A binder for the SIMPL domain-containing protein of Rhodococcus faced a mixed surface: an alanine-rich helix, strands bearing apolar side chains, and loops carrying both kinds of charge. The problem was to cover the apolar parts without leaving polar groups deprived of both water and a partner.

Target: MTVPASDPAEHAVTVRGSGVVSAVPDLVRASVTVTATRPAVADAFEAVARSTTAVTETLRGYGASGPVLATTGLSVHSETTWAEGRGSEVTGYTAATTLQVTVRAAGASATSPAQVVAACVGAGGDDIRLGGLEFDFSDPAALTATARERAWSDAHAKAEQYASLSGRELGEVLDIAEVDVGDVSPRPVAKAFAAADSAIAVERGEKPTRVDVRVRWRLV

Starting minibinder, 66 residues: SDEAIRKVKQDIANAEALHERHRKAWPGTDDEGEILTLLAEKEQIDFLKEVLANLQRFKREADANQ

The predicted pose of the binder on its target:
């Protein structure tokens, strides 16, 4: 026999719990760009190759747990200038490549990421340039798991408070949903962390990871 | 090299100029989003300054070997 539809008088509470974990990033991702312009194409290519080899050799000194290098390949194009009466003339050739260096901050004995990046930039010679920097986590799933646990505890505490205020007790869980905070809100991610009333202040070097859950409990 | 040091110094100056423009655009802000943006910019600048310090140390060590 069919079970009746949900009783409109049935009591439930729905709350949003937030969990935040702040930690110092343990990865630095650096873009190191080598660009050389020379009158002869072979010289431009050789300059880029020399810088790339120097960076690669520098990185090998850090061992198997050390920095990871990836390259986007080598591009070469001609440089031209317009000269009245002559049209377009080749004045030189530019070779370029981007090296992606990922540096893990290893335990207490690790060489600092800034030292590694400096060594790469220094080893690459005159045509190398530090492009961009990203600070990241090697195990972001572990941080998310901790934030999720905190989000659950926060939701549970809120739900228990409402149960007590309404003269009831918390029953079984009826629904659980993770809420995406950054994708649909006009609110900046940083503002959302501040609005979560977190006791965790963002300190120099720390980066927050946040999970929000929406949980519904029966009130009994 | 001297060229690498000059380039990183320029990058620091550019980043500091951008950071200062944001500080002026958001004077005395209580907006946490703007505060965290300013903090992230400062972290980038501090990292670049560490890179510069290492480049300068490497140069001093190289010069001492001559």

All structures and binding outcomes here were computed, not measured. Each trial altered the parent, meaning the best design up to that point.

## Trial 1: Positions 43, 55 and 58

The binder's second helix received Glu43 to Ala, Leu55 to Ile and Phe58 to Tyr. Glu43 had grazed target Gly205, Leu55 had rested on target Ala118, and Phe58 had covered that alanine and Ala119. Against the parent, predicted binding was far worse. No reliable complex emerged, and no substitution could be singled out.

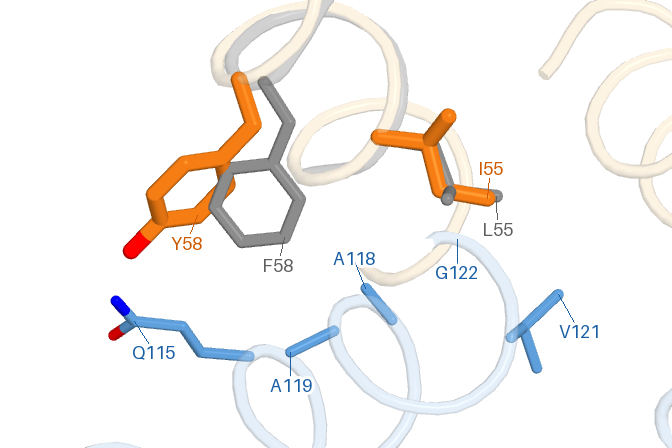
Phe58 to Tyr and Leu55 to Ile overlaid on the parent's pose, with old side chains gray, new ones orange and target residues, including Ala118 and Ala119, blue. These views use one predicted model apiece and draw its polar contacts as dashes; some don't hold up in repeat predictions, and the text doesn't count them.

## Trial 2: Positions 1, 4 and 48

Ser1 to Val and Ala4 to Leu accompanied Leu48 to Pro. On the target, Ser1 had brushed Gly125 and Asp126, Ala4 had brushed Val121, and Leu48 had lain against Leu133. The set was predicted to be highly detrimental, leaving the binder's placement uncertain. Proline, which lacks a backbone amide hydrogen, may have disrupted the second helix, though it was not tested alone.

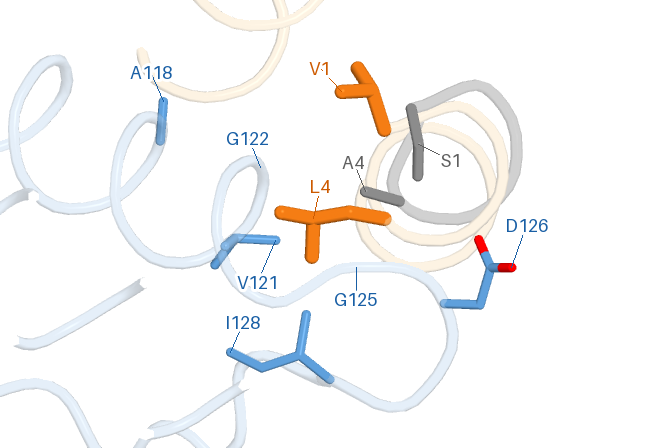
Ala4 to Leu and Ser1 to Val on the parent's pose, near target Val121 and Asp126.

## Trial 3: Positions 48, 51 and 58

The substitutions were Leu48 to Ile, Val51 to Trp and Phe58 to Trp. Val51 had nestled among target Ala114, Val117 and Ala118, between Leu48 on the target's strand and Phe58 on its helix. The changes were expected to weaken binding greatly. No dependable pose remained, perhaps because tryptophan overfilled valine's space.

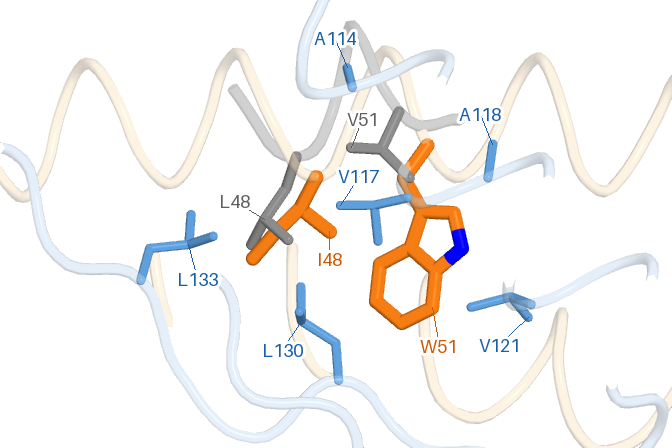
Val51 to Trp and Leu48 to Ile beside target Ala114, Val117 and Leu133.

## Trial 4: Position 7

Lys7 to Arg changed a first-helix residue that had hydrogen-bonded to the backbone of target Asp126 and Ile128. Modelled affinity was higher, and the variant became the parent. In a shifted pose, Arg7 bonded to the Ile128 backbone and lay against target Arg129, while binder Glu32 gained contact with target Val189. Flat guanidinium groups can stack despite their like charges, which may explain the gain.

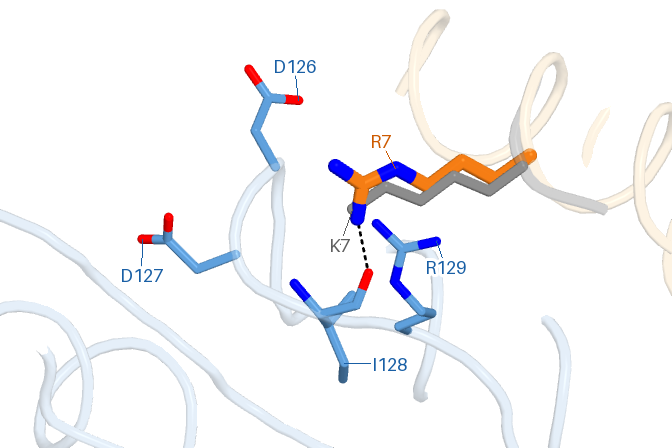
Lys7 to Arg beside target Asp126, Ile128 and Arg129.

## Trial 5: Position 32

Glu32 to Leu replaced a second-helix residue resting on target Pro188 and Val189. Computed binding went down sharply, with no credible complex. The contacts did not explain why, although this position may prefer a polar side chain.

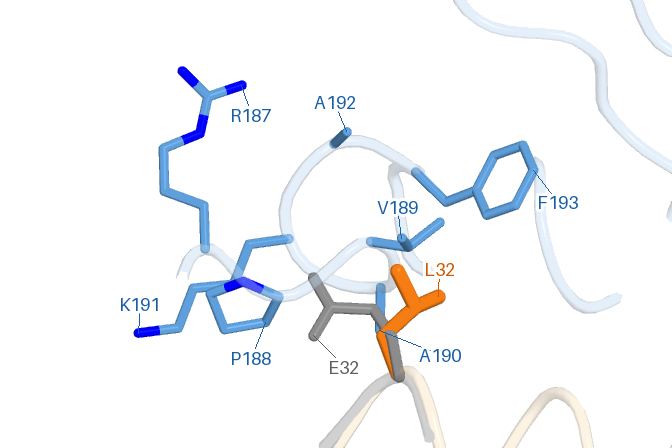
Glu32 to Leu on the parent's pose, near target Pro188 and Val189.

## Trial 6: Positions 3, 36 and 47

Glu3 to Asp, Leu36 to Phe and Phe47 to Asn came together. Glu3 had met target Asp126, Leu36 had grazed target Val189, and Phe47 had occupied a target patch of Val28, Pro113, Ala114, Val117, Leu133 and Phe135. The binder was predicted to be far less potent and could not be placed reliably. Losing the ring's broad apolar contact was a plausible cause, though not an isolated one.

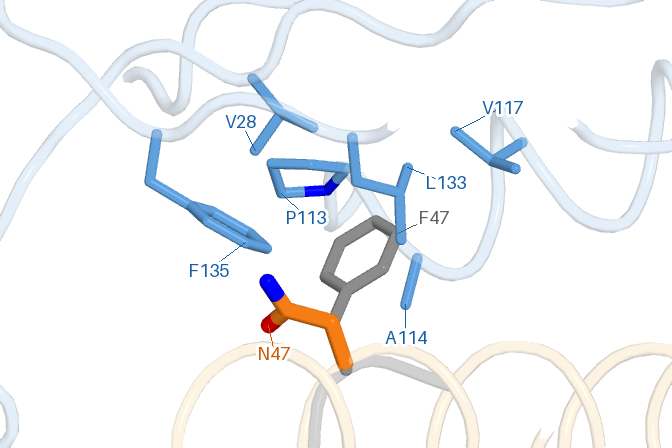
Phe47 to Asn on the parent's pose, among target Val28, Val117, Leu133 and Phe135.

## Trial 7: Positions 30, 31 and 44

Asp30 to Leu and Asp31 to Met, in the binder's loop, joined Gln44 to Leu. The aspartates had skimmed the target around Ala190, and Gln44 had lightly touched target Leu133 and Phe135. Predicted binding was worse than the parent's. The pose shifted, Leu44 met target Val202, and the new loop residues held no steady contact. Binder Glu32 and Leu48 left target Val189 and Leu133, respectively, which may have outweighed the added packing.

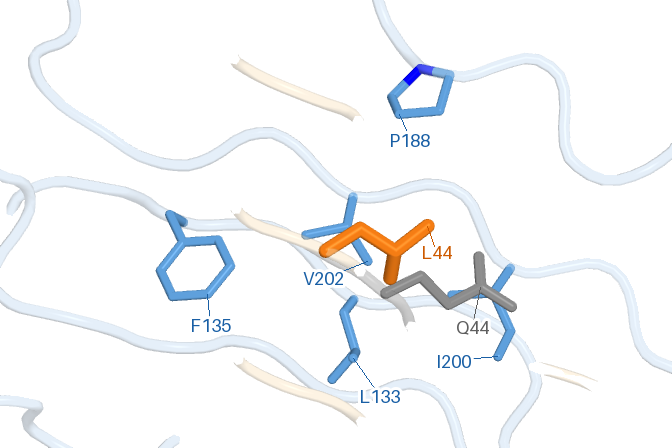
Gln44 to Leu beside target Leu133, Phe135 and Val202.

## Trial 8: Positions 32, 47 and 51

Glu32 to Asp shortened the side chain at target Pro188 and Val189, while Phe47 to Leu and Val51 to Leu altered the pair covering target Ala114 and Val117. The combination was computed to be strongly detrimental, yielding no trustworthy pose. The pair stayed apolar, so shape may have mattered, although Asp32 could also have been responsible.

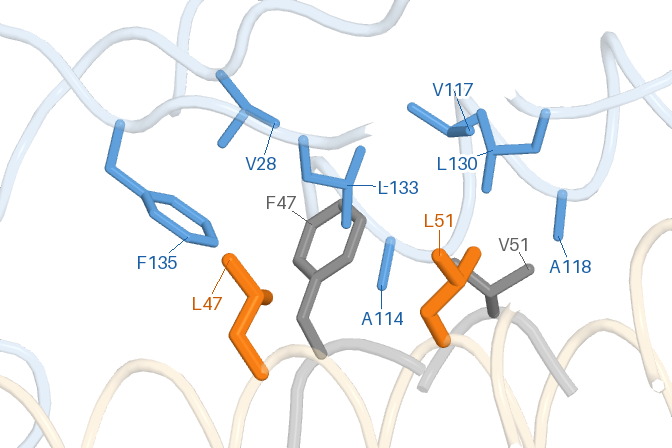
Phe47 to Leu and Val51 to Leu beside target Ala114, Val117 and Phe135.

## Trial 9: Position 55

Leu55 to Ile, now alone, changed the residue lying on target Ala118. It was expected to weaken binding severely, and no clear binding mode survived. Isoleucine branches nearer the backbone and may have fitted poorly between the binder and target helices. This substitution might have sufficed for the loss in trial 1.

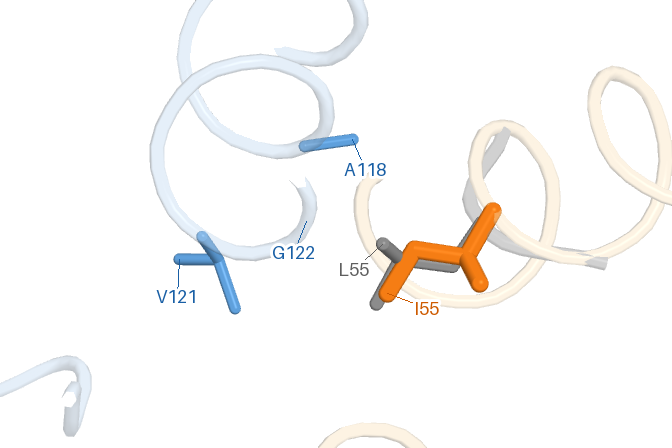
Leu55 to Ile on the parent's pose, near target Ala118, Val121 and Gly122.

## Trial 10: Position 30

Asp30 to Trp enlarged a loop residue that had brushed target Pro188 and Ala190. Modelled affinity was far lower, and the pose was unresolved. Such faint contacts offered little explanation, but aspartate may have supported the turn between the binder's helices.

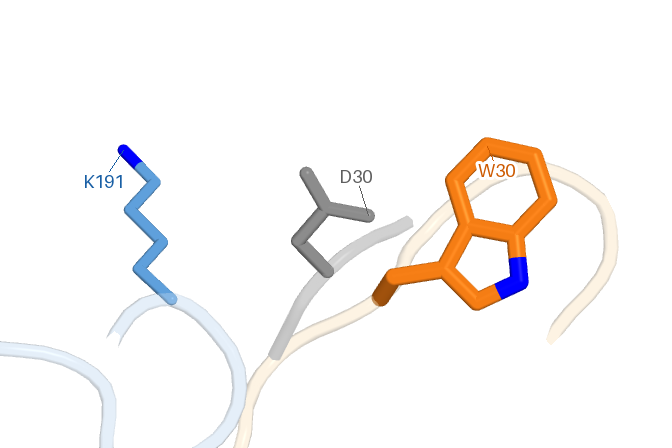
Asp30 to Trp on the parent's pose, near target Lys191.

## Trial 11: Positions 1, 47 and 55

Ser1 to Arg, Phe47 to Val and Leu55 to Lys replaced residues that had, respectively, grazed target Asp126, filled the apolar patch and covered target Ala118. Predicted binding fell steeply, without a convincing complex. Either shrinking residue 47 or charging residue 55 could have spoiled the apolar packing.

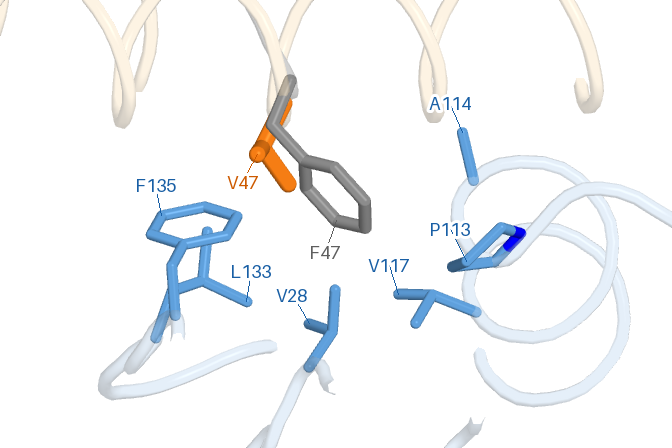
Phe47 to Val on the parent's pose, among target Val28, Val117 and Phe135.

## Trial 12: Position 32

Glu32 to Arg reversed the charge beside target Pro188 and Val189. The binder was predicted to be about equally potent, and the parent was retained. Arg32 made no lasting target contact, suggesting that neither glutamate's charge nor its packing was essential and that a long polar side chain sufficed.

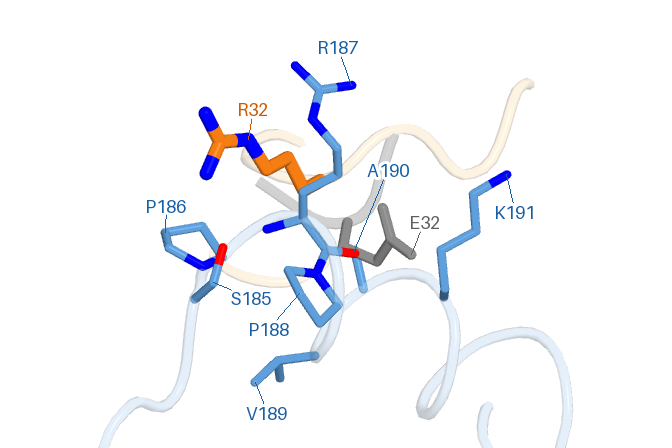
Glu32 to Arg near target Arg187, Pro188 and Val189.

## Trial 13: Position 42

Lys42 to Glu reversed a second-helix charge that had only skimmed target Val202. Computed binding was better, and the substitution was carried forward. Glu42 formed a salt bridge with target Arg204, the pose shifted, and binder Glu32 traded target Val189 for a salt bridge with target Arg210. Complementing these arginines probably produced the gain.

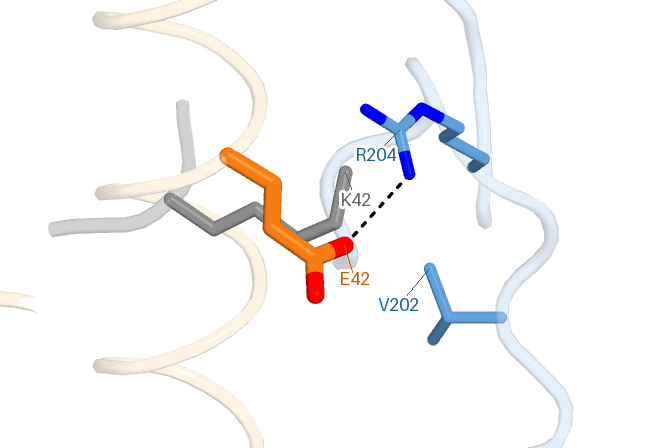
Lys42 to Glu beside target Val202 and Arg204.

## Trial 14: Positions 3, 40 and 43

Glu3 to Val, Ala40 to Asp and Glu43 to Leu were combined. Glu3 had rested on target Asp126 and Glu43 on target Phe135, while Ala40 had lacked a steady partner. The set was predicted to be beneficial, and the variant became the parent.

Val3 kept the Asp126 contact, Asp40 grazed Phe135, and Leu43 lay against target Pro25, Phe135 and Gly205. Binder Leu39 reached target Pro208, and binder Gln44 settled against target Leu133, hydrogen-bonding to its backbone. Leucine plausibly suited these apolar surroundings better than glutamate, but the credit could not be divided.

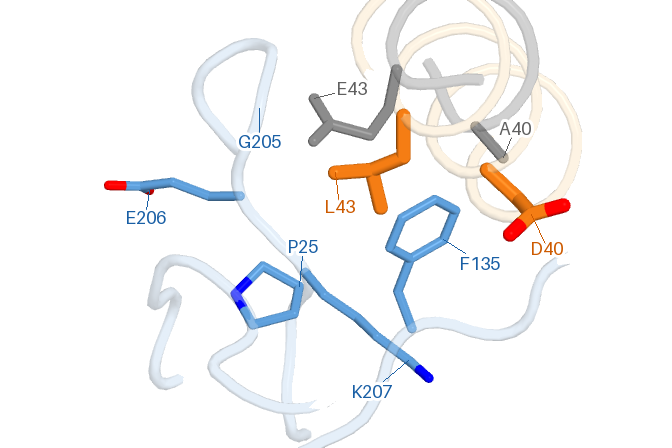
Glu43 to Leu and Ala40 to Asp beside target Pro25, Phe135 and Gly205.

## Trial 15: Positions 43, 44 and 51

Leu43 to Glu, Gln44 to Phe and Val51 to Glu altered two residues touching target Phe135 and one seated on the target's helix. They were expected to weaken binding greatly, and no reliable pose was found. Placing carboxylates on apolar surfaces and removing Gln44's hydrogen bond were both plausible causes.

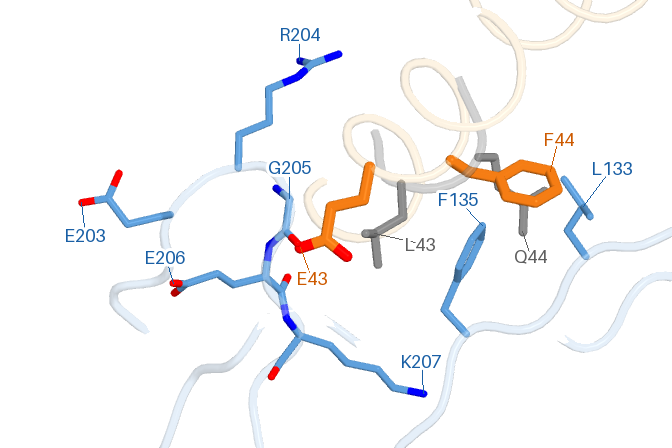
Gln44 to Phe and Leu43 to Glu on the parent's pose, near target Leu133 and Phe135.

## Trial 16: Position 58

Phe58 to Leu removed a ring lying across target Gln115, Ala118 and Ala119. Modelled affinity was about the same, so the parent stayed. Leu58 only brushed the two alanines, suggesting that close packing at this end contributed little.

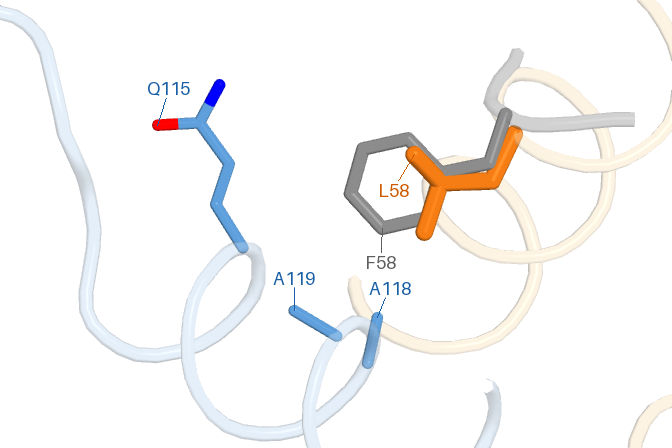
Phe58 to Leu beside target Gln115, Ala118 and Ala119.

## Trial 17: Positions 42, 43 and 55

The substitutions were Glu42 to Lys, Leu43 to Glu and Leu55 to Met. On the target, Glu42 had paired with Arg204, Leu43 had covered Pro25, Phe135 and Gly205, and Leu55 had touched Ala118. Predicted binding went down. Lys42 merely grazed target Val202, Glu43 kept only Phe135, and Met55 stayed on Ala118. Binder Asp46 also lost its salt bridge to Arg204. The lost ion pairs and packing probably outweighed gains such as a hydrogen bond from binder Ser1 to target Asp126.

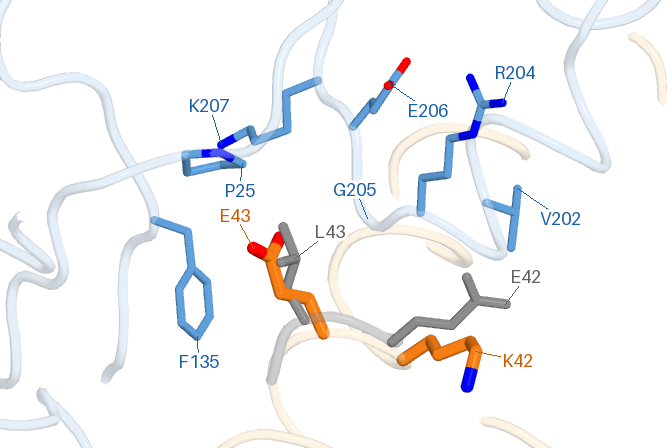
Leu43 to Glu and Glu42 to Lys beside target Phe135, Val202 and Arg204.

## What the target asked of a binder

The best design came from trial 14 and was predicted to bind far better than the start. It carried Glu3 to Val, Lys7 to Arg, Ala40 to Asp, Lys42 to Glu and Glu43 to Leu.

Final design: SDVAIRRVKQDIANAEALHERHRKAWPGTDDEGEILTLLDEELQIDFLKEVLANLQRFKREADANQ

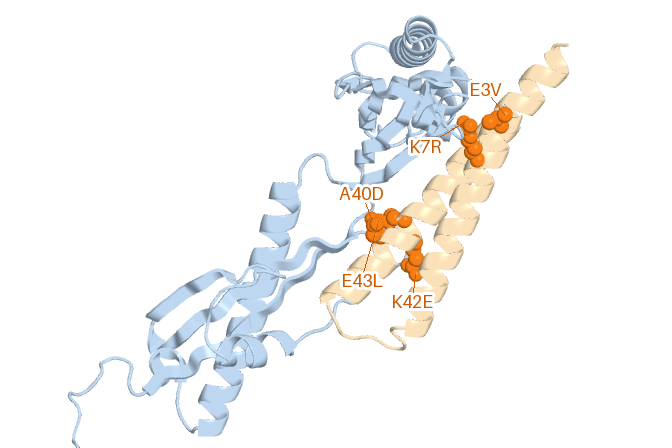
The final complex, with the target pale blue, the binder pale orange and side chains differing from the start as orange spheres.

The predictions favored a closely fitted apolar face on the binder's second helix: Leu43, Phe47 and Leu48 around target Leu133 and Phe135, with Val51 and Leu55 against the target's helix. Around that face, they favored Arg7 and Gln44 bonding to the target's backbone, and acids at 42 and 46 facing target Arg204. Binder position 58 accepted leucine, and position 32 accepted a long residue of either charge, at least before it paired with target Arg210.

The predictions disfavored isoleucine at 55, leucine at 32 and tryptophan at 30, each tested alone. Combined substitutions argued less directly against resizing residues 47 and 51, adding charge to the apolar face, or putting proline in the second helix.